Researcher: The target is a death domain-containing protein from Amphimedon queenslandica.

Target sequence: MASKPSHFPLDISKLNFVLQVLKHYKFPEARWFKFGLNLGLLHPTLKAIESANKEDPANCLMECLAKWLTEGSDHTLVWQTLANALRGMNLISISTDIRKTSNNVIIKF

Starting minibinder: SEEERAQRLLRKYKRKVKRVLRKAKREGLSQEEANKRVRKVAKAFKEKYGLEEDFMNELQFHVLADVWQEFKEEDAAENQ

Here is the predicted structure of the unmutated complex.
Amino acid sequence: MASKPSHFPLDISKLNFVLQVLKHYKFPEARWFKFGLNLGLLHPTLKAIESANKEDPANCLMECLAKWLTEGSDHTLVWQTLANALRGMNLISISTDIRKTSNNVIIKF
Amino acid sequence: SEEERAQRLLRKYKRKVKRVLRKAKREGLSQEEANKRVRKVAKAFKEKYGLEEDFMNELQFHVLADVWQEFKEEDAAENQ
């Protein structure tokens, strides 16, 4: 069954906001590699990011998301894909919070 | 078209969220109090236009990203 197209696909301009959302929900940055796999990135791509950013998981996560936001297809560049990836690594509460934004506003003013 | 409707809804919702947050800032409300007001606006907006859950979720995140970036730029300009 074909997935429904998103009216609002994510792109690279959303990188810093996606990082802020993950930080707000206390995503464990050390698990960035598994997250990248669940987003559909290839193992060699993630190893290259790891090599380039030795022992800096925050930067690894940033590069991982940047790669996904630039190389993903429009139908997979949605918040649902992020939520599914988190669920697949057993981060259920974060996944649920992302799916139900009407109850969780994270804007600082 | 469907795309034009989505963009109109985006603009309408963004305007409402910005208005609420600017008013909350002027009133000195806490982050939690401001969040409650935005949640009420979101619920009312979803009901008014009969929006599906997934569509409203995507709309909210898109608008939050836009508003977050715009307020950051306004704060930086004010501190110069």

Modeller: Every structure and binding outcome here is a computed prediction rather than a measurement.

Researcher: Binder N57 grazes target W79 and R99, while E58 brushes target S6, F8 and V78. Is binding lost with N57K+E58T?

Modeller: No, predicted binding improves, and this variant becomes the current lead. T58 hydrogen-bonds to the backbone of target T76, while K57 only skims target L77 and S102. The new bond may help, but the two replacements aren't tested apart.

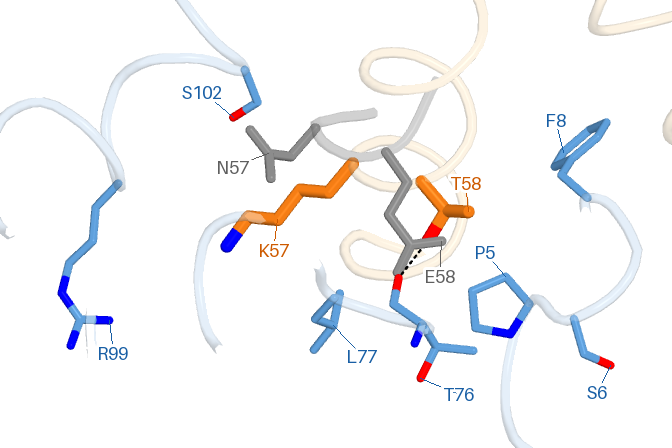
N57K+E58T near target T76, L77 and S102, with old side chains gray, new ones orange and target residues blue. Dashes in these pictures mark polar contacts in a single prediction; the text counts only contacts that most of the models share.

Researcher: In binder helix 2, Q31 bonds to the target backbone at V105 and I107 and rests on F109; N35 contacts target N104 and V105. Would skipping Q31N+N35S mean missing a better binder?

Modeller: Yes, it is predicted to bind better and becomes the current lead. N31 lies against target V105, while S35 keeps a backbone bond there and still touches target N104. Shorter polar side chains may together fit this loop better.

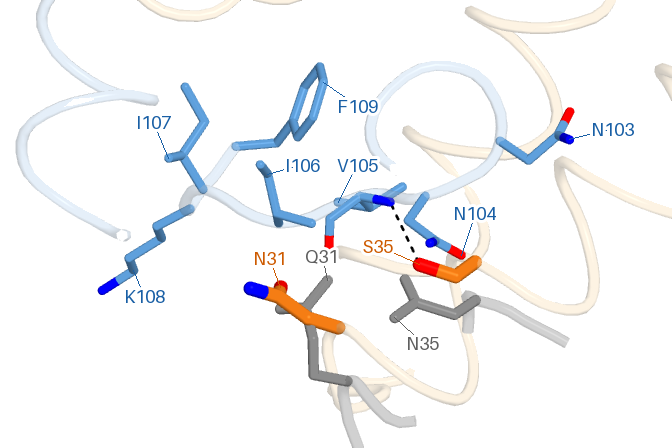
Q31N+N35S beside target N104, V105 and I107.

Researcher: In binder helix 3, F61 nestles among target L10, K14, F17, V18, V78 and W79, while D75 grazes target F109. Determine whether binding rises after F61Y+D75R.

Modeller: No, predicted binding falls sharply. Y61 shifts to target W79, T101 and S102, bonding to the backbone of I98 and R99; binder R75 remains peripheral. The added hydroxyl probably suits the largely nonpolar pocket poorly.

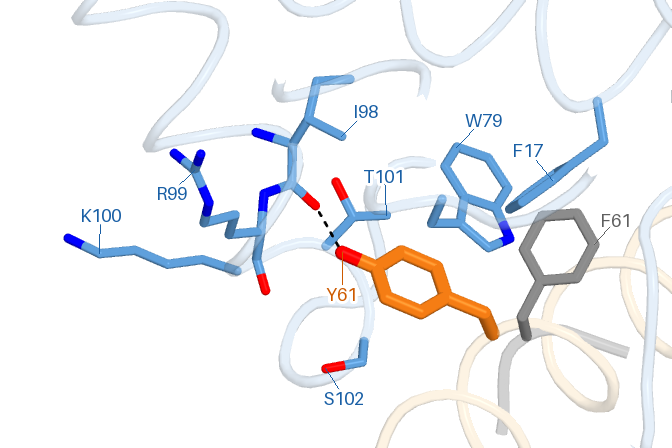
F61Y with target W79, I98 and R99.

Researcher: Binder A34 sits against target V105, and F55 against target F8. Is binding worse or better with A34S+F55I?

Modeller: Much worse, by prediction. S34 hardly reaches target V105, and I55 meets target K4 and P5 instead of F8. Weakening either nonpolar contact could be responsible.

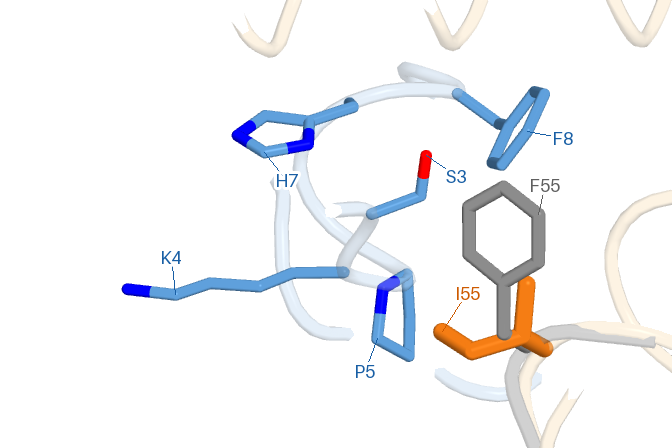
F55I near target K4, P5 and F8.

Researcher: Near binder F61 in its pocket, A65 touches target K14 and F17, and L64 skims target F17 and the C-terminal region. Is binding lost with F61L+L64T+A65V?

Modeller: Yes, predicted binding declines steeply. The variant can't be placed reliably, so there are no new contacts to interpret. Leucine may underfill the pocket, or the beta-branched threonine and valine may strain the helix.

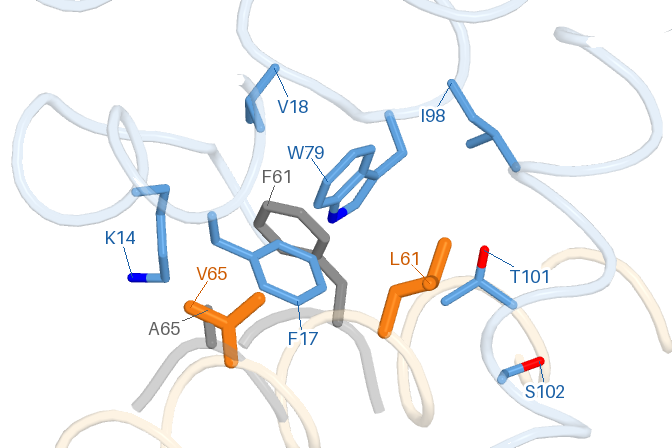
F61L+A65V with target K14, F17 and W79.

Researcher: Binder H62, next to pocket-filling F61, contacts target F8, L10 and K14 and bonds to F8's backbone. I'm tempted to drop F61N+H62S. Would I miss a better binder?

Modeller: No, drop it; expected binding is far weaker. N61 contacts target W79 and S102, and S62 retains only target F8. Small polar side chains probably leave the pocket poorly covered.

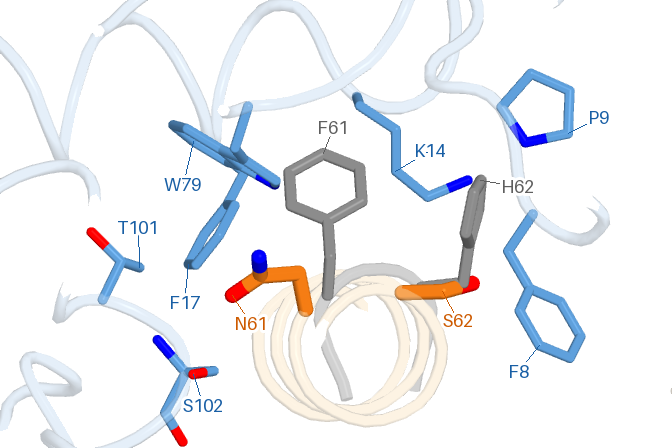
F61N+H62S near target F8, W79 and S102.

Researcher: Binder K57 leans on target L77. W68 spans target N16, F17, Q20, I107 and F109 and bonds to K108's backbone. Does binding rise after K57E+W68Y?

Modeller: No, computed binding drops a long way, although E57 gains a salt bridge to target R99 and a hydrogen bond to Q80. Binder Y68 loses target N16, F109 and the K108 bond, suggesting that tyrosine bridges the target's helix and tail less well than the larger indole.

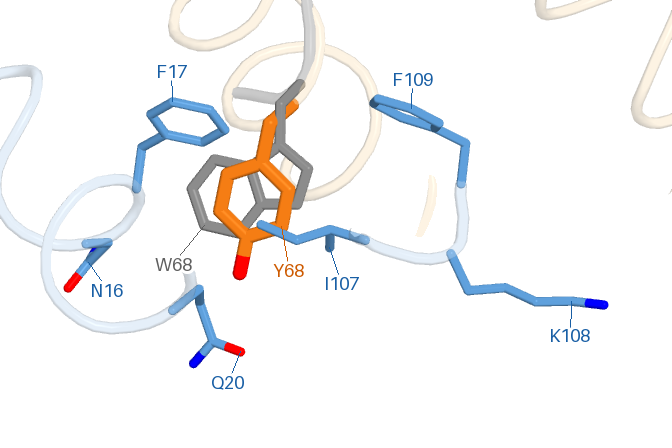
W68Y with target N16, F17, K108 and F109.

Researcher: Binder E2 touches target H7, F61 fills the pocket, and F71 meets target F109. Is binding worse or better with E2D+F61H+F71M?

Modeller: Far worse in the prediction. M71 keeps its partner, D2 nearly loses its own, and H61 shifts to target W79, T101 and S102. As with tyrosine, a more polar ring seems a poor match for the pocket.

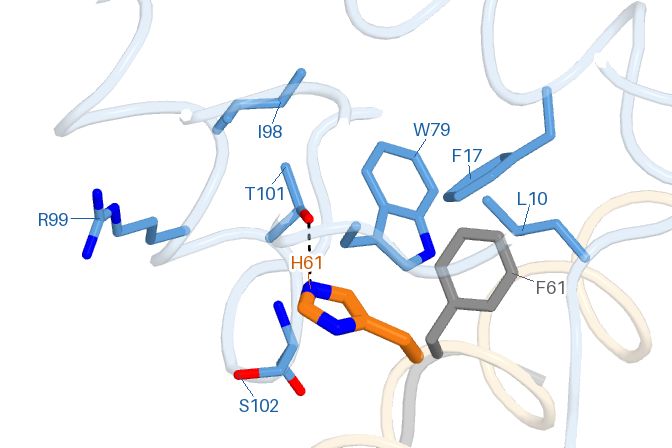
F61H beside target W79, T101 and S102.

Researcher: Binder L64 makes only glancing contacts, including target F17, while F71 rests on target F109. Is binding lost with L64Y+F71Y?

Modeller: Yes, modelled binding declines. Y64 reaches target V105 and Y71 keeps target F109, though binder E3 loses its bond to target H7. These contacts offer no clear explanation.

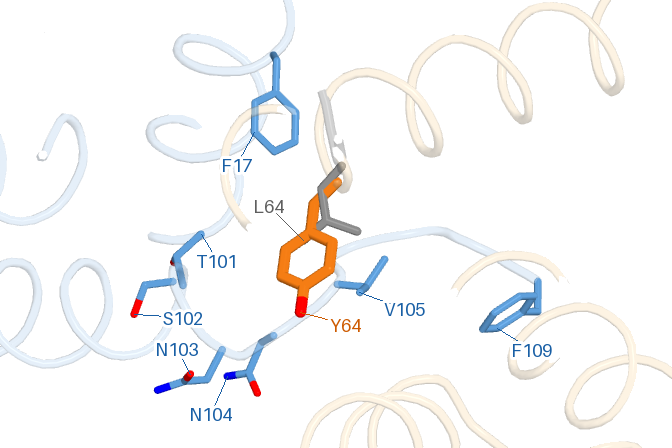
L64Y near target F17, V105 and F109.

Researcher: Binder L21 touches target F109, D54 touches target L77, and R39 lies on target N103 while bonding to N104. Would dropping L21M+R39W+D54N cost me a better binder?

Modeller: No, it is predicted to bind worse. M21 moves to target V105, N54 keeps its contact, and W39 stays on target N103 without the N104 bond. Arginine may suit these polar neighbours better, though new backbone bonds elsewhere complicate that reading.

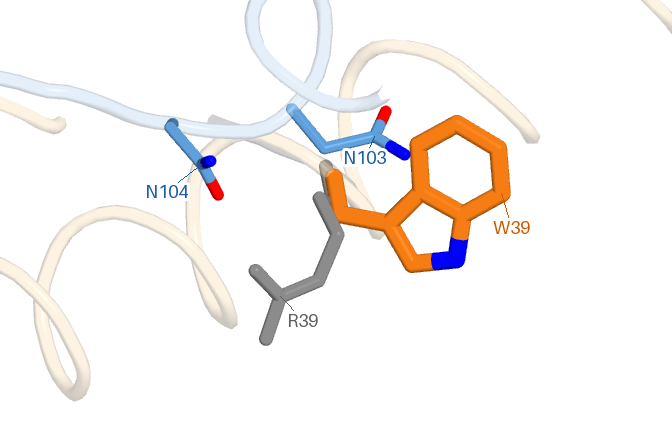
R39W beside target N103 and N104.

Researcher: Binder V67 contacts target F109, which binder L64 only brushes. Determine whether binding rises after L64N+V67W.

Modeller: No, predicted binding falls heavily. N64 meets target F17 and bonds to I106's backbone, but binder W67 merely grazes target I107, and binder W68 loses its contact there. The pair may displace the target's tail.

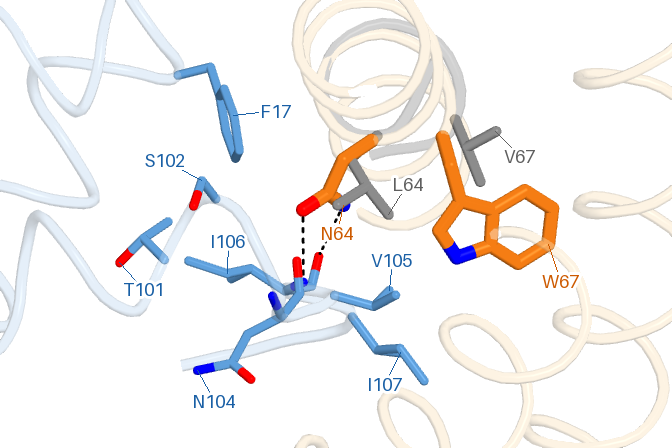
L64N+V67W with target F17, I106 and I107.

Researcher: Binder L59 presses on target F8, while L64 sits loosely by target F17 and F109. Is binding worse or better with L59V+L64S?

Modeller: Much worse, as modelled. V59 scarcely reaches target F8, and S64 only skims target F17, T101 and S102. Shortening both leucines plausibly removes useful nonpolar surface.

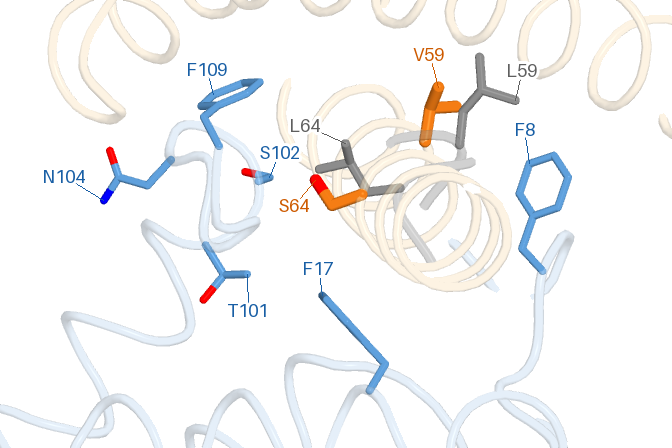
L59V+L64S near target F8, F17 and S102.

Researcher: Binder E2 rests on target H7, and F61 sits in the pocket by target F17 and W79. Is binding lost with E2S+F61D?

Modeller: Yes, expected binding declines severely, and no dependable arrangement emerges. The cost of burying a charge in a nonpolar pocket is a likely cause, though E2S may contribute.

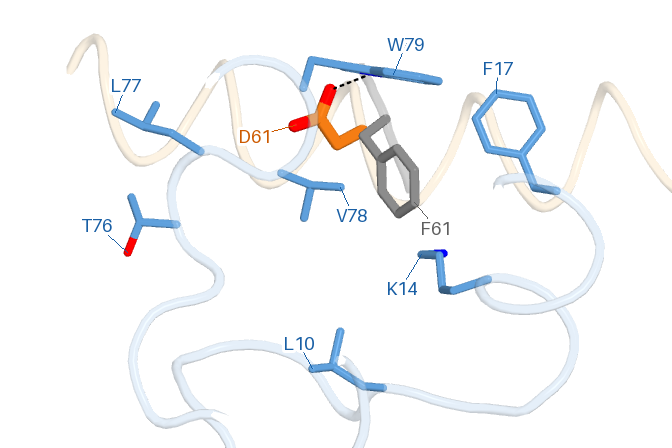
F61D with target L10, F17, V78 and W79.

Researcher: Binder D66 forms a salt bridge with target K14, and E2 contacts target H7. If I discard E2T+D66W, am I missing a better binder?

Modeller: No, predicted binding is far weaker, with the binder's placement uncertain. Tryptophan cannot keep the salt bridge, which may matter, but its effect can't be separated from that of E2T.

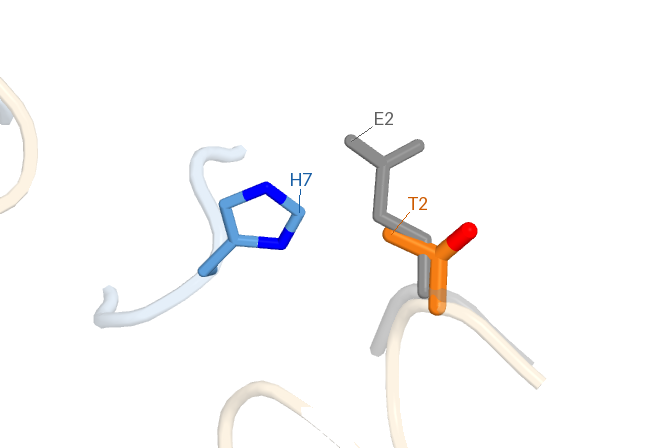
E2T near target H7, with the variant laid onto the earlier design's pose.

Researcher: In binder helix 1, E2 and E3 touch target H7, E3 with a hydrogen bond, and L21 meets target F109. Does binding rise after E2D+E3R+L21F?

Modeller: No, it falls in the prediction. F21 contacts target V105 and F109, but binder D2 and R3 only brush target H7. The looser hold there may outweigh the added packing.

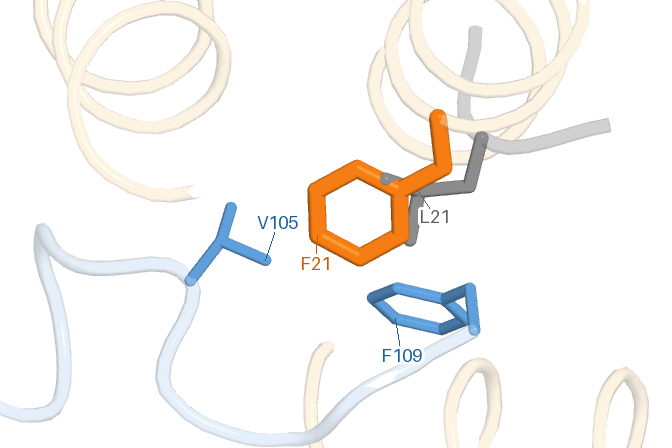
L21F beside target V105 and F109.

Researcher: Binder L21 contacts target F109, K57 contacts target L77, and Q60 lies on target S102 while bonding to N103. Is binding worse or better with L21I+K57R+Q60N?

Modeller: Worse, by prediction. I21 keeps its contact, R57 only grazes target L77, and N60 bonds to target S102's backbone but loses N103. The shorter amide may lack the reach, though the other replacements could share the blame.

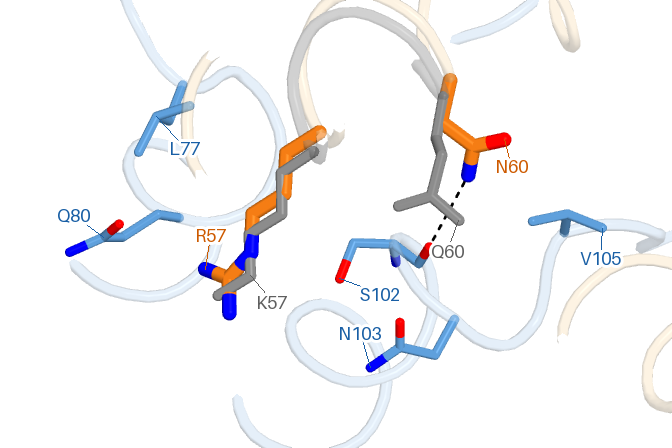
K57R+Q60N with target L77, S102 and N103.

Researcher: Binder Y13 and R22 make no lasting target contact, while T58 touches target T76 and bonds to its backbone. Is binding lost with Y13H+R22L+T58E?

Modeller: No, predicted binding improves, making this the current lead. H13 and L22 also lack lasting contacts. The restored E58 lies against target S6, H7, F8 and T76, bonding to H7's side chain and the backbones of H7 and F8. That network may explain the gain, but glutamate made little contact here at the start, so the other replacements probably matter too.

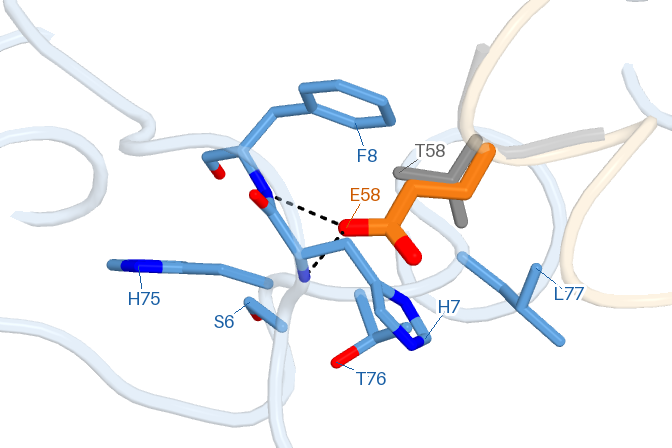
T58E among target S6, H7, F8 and T76.

Researcher: Binder E2 now only skims target H7, while K25 rests on target F109 and bonds to its backbone. Would leaving out E2S+K25M mean missing a better binder?

Modeller: No, computed binding declines sharply. S2 has no stable contact, and M25 touches target F109 without the bond. Binder L64 and V67 also lose target F109, suggesting that lysine's amino group helps hold the tail in place.

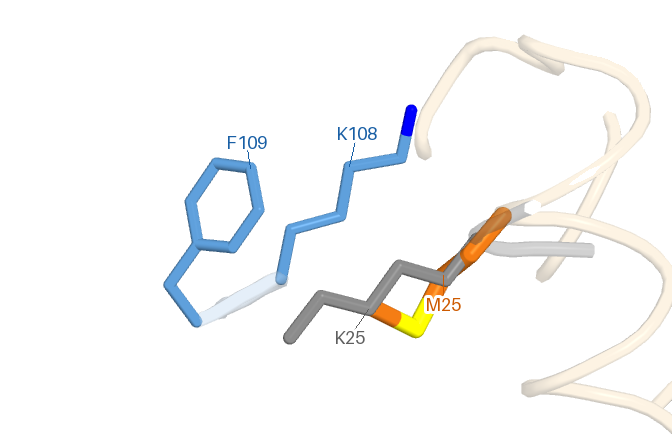
K25M near target K108 and F109.

Researcher: Which design comes out best overall?

Modeller: The one carrying Y13H+R22L+Q31N+N35S+N57K, with position 58 back to glutamate. It is predicted to bind far better than the start, and its interface is modelled with confidence.

Final sequence: SEEERAQRLLRKHKRKVKRVLLKAKREGLSNEEASKRVRKVAKAFKEKYGLEEDFMKELQFHVLADVWQEFKEEDAAENQ

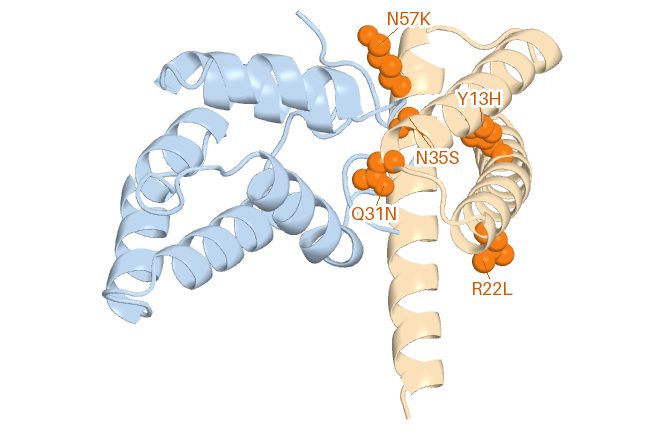
The final complex, with the target pale blue, the binder pale orange and side chains that differ from the start as orange spheres.

Researcher: What does this target want from a binder?

Modeller: Because replacements come in groups, individual roles are inferred. The predictions favor a nonpolar core on binder helix 3: F61 in the pocket around target F17 and W79, W68 bridging the target's helix and tail, and F55, L59 and H62 against target F8. Binder L21, V67 and F71 offer further nonpolar surface to target F109.

Around that core, they favor polar side chains of suitable reach: short N31 and S35 by target V105, longer R39 and Q60 for target N104 and N103, E58 for the target's N-terminal loop, D66 opposite target K14, and K25 at the target's C-terminus. They disfavor variants that make binder position 61 smaller or more polar, shrink 55, 59 or 68, replace L64, or remove the charged groups at 25 and 66.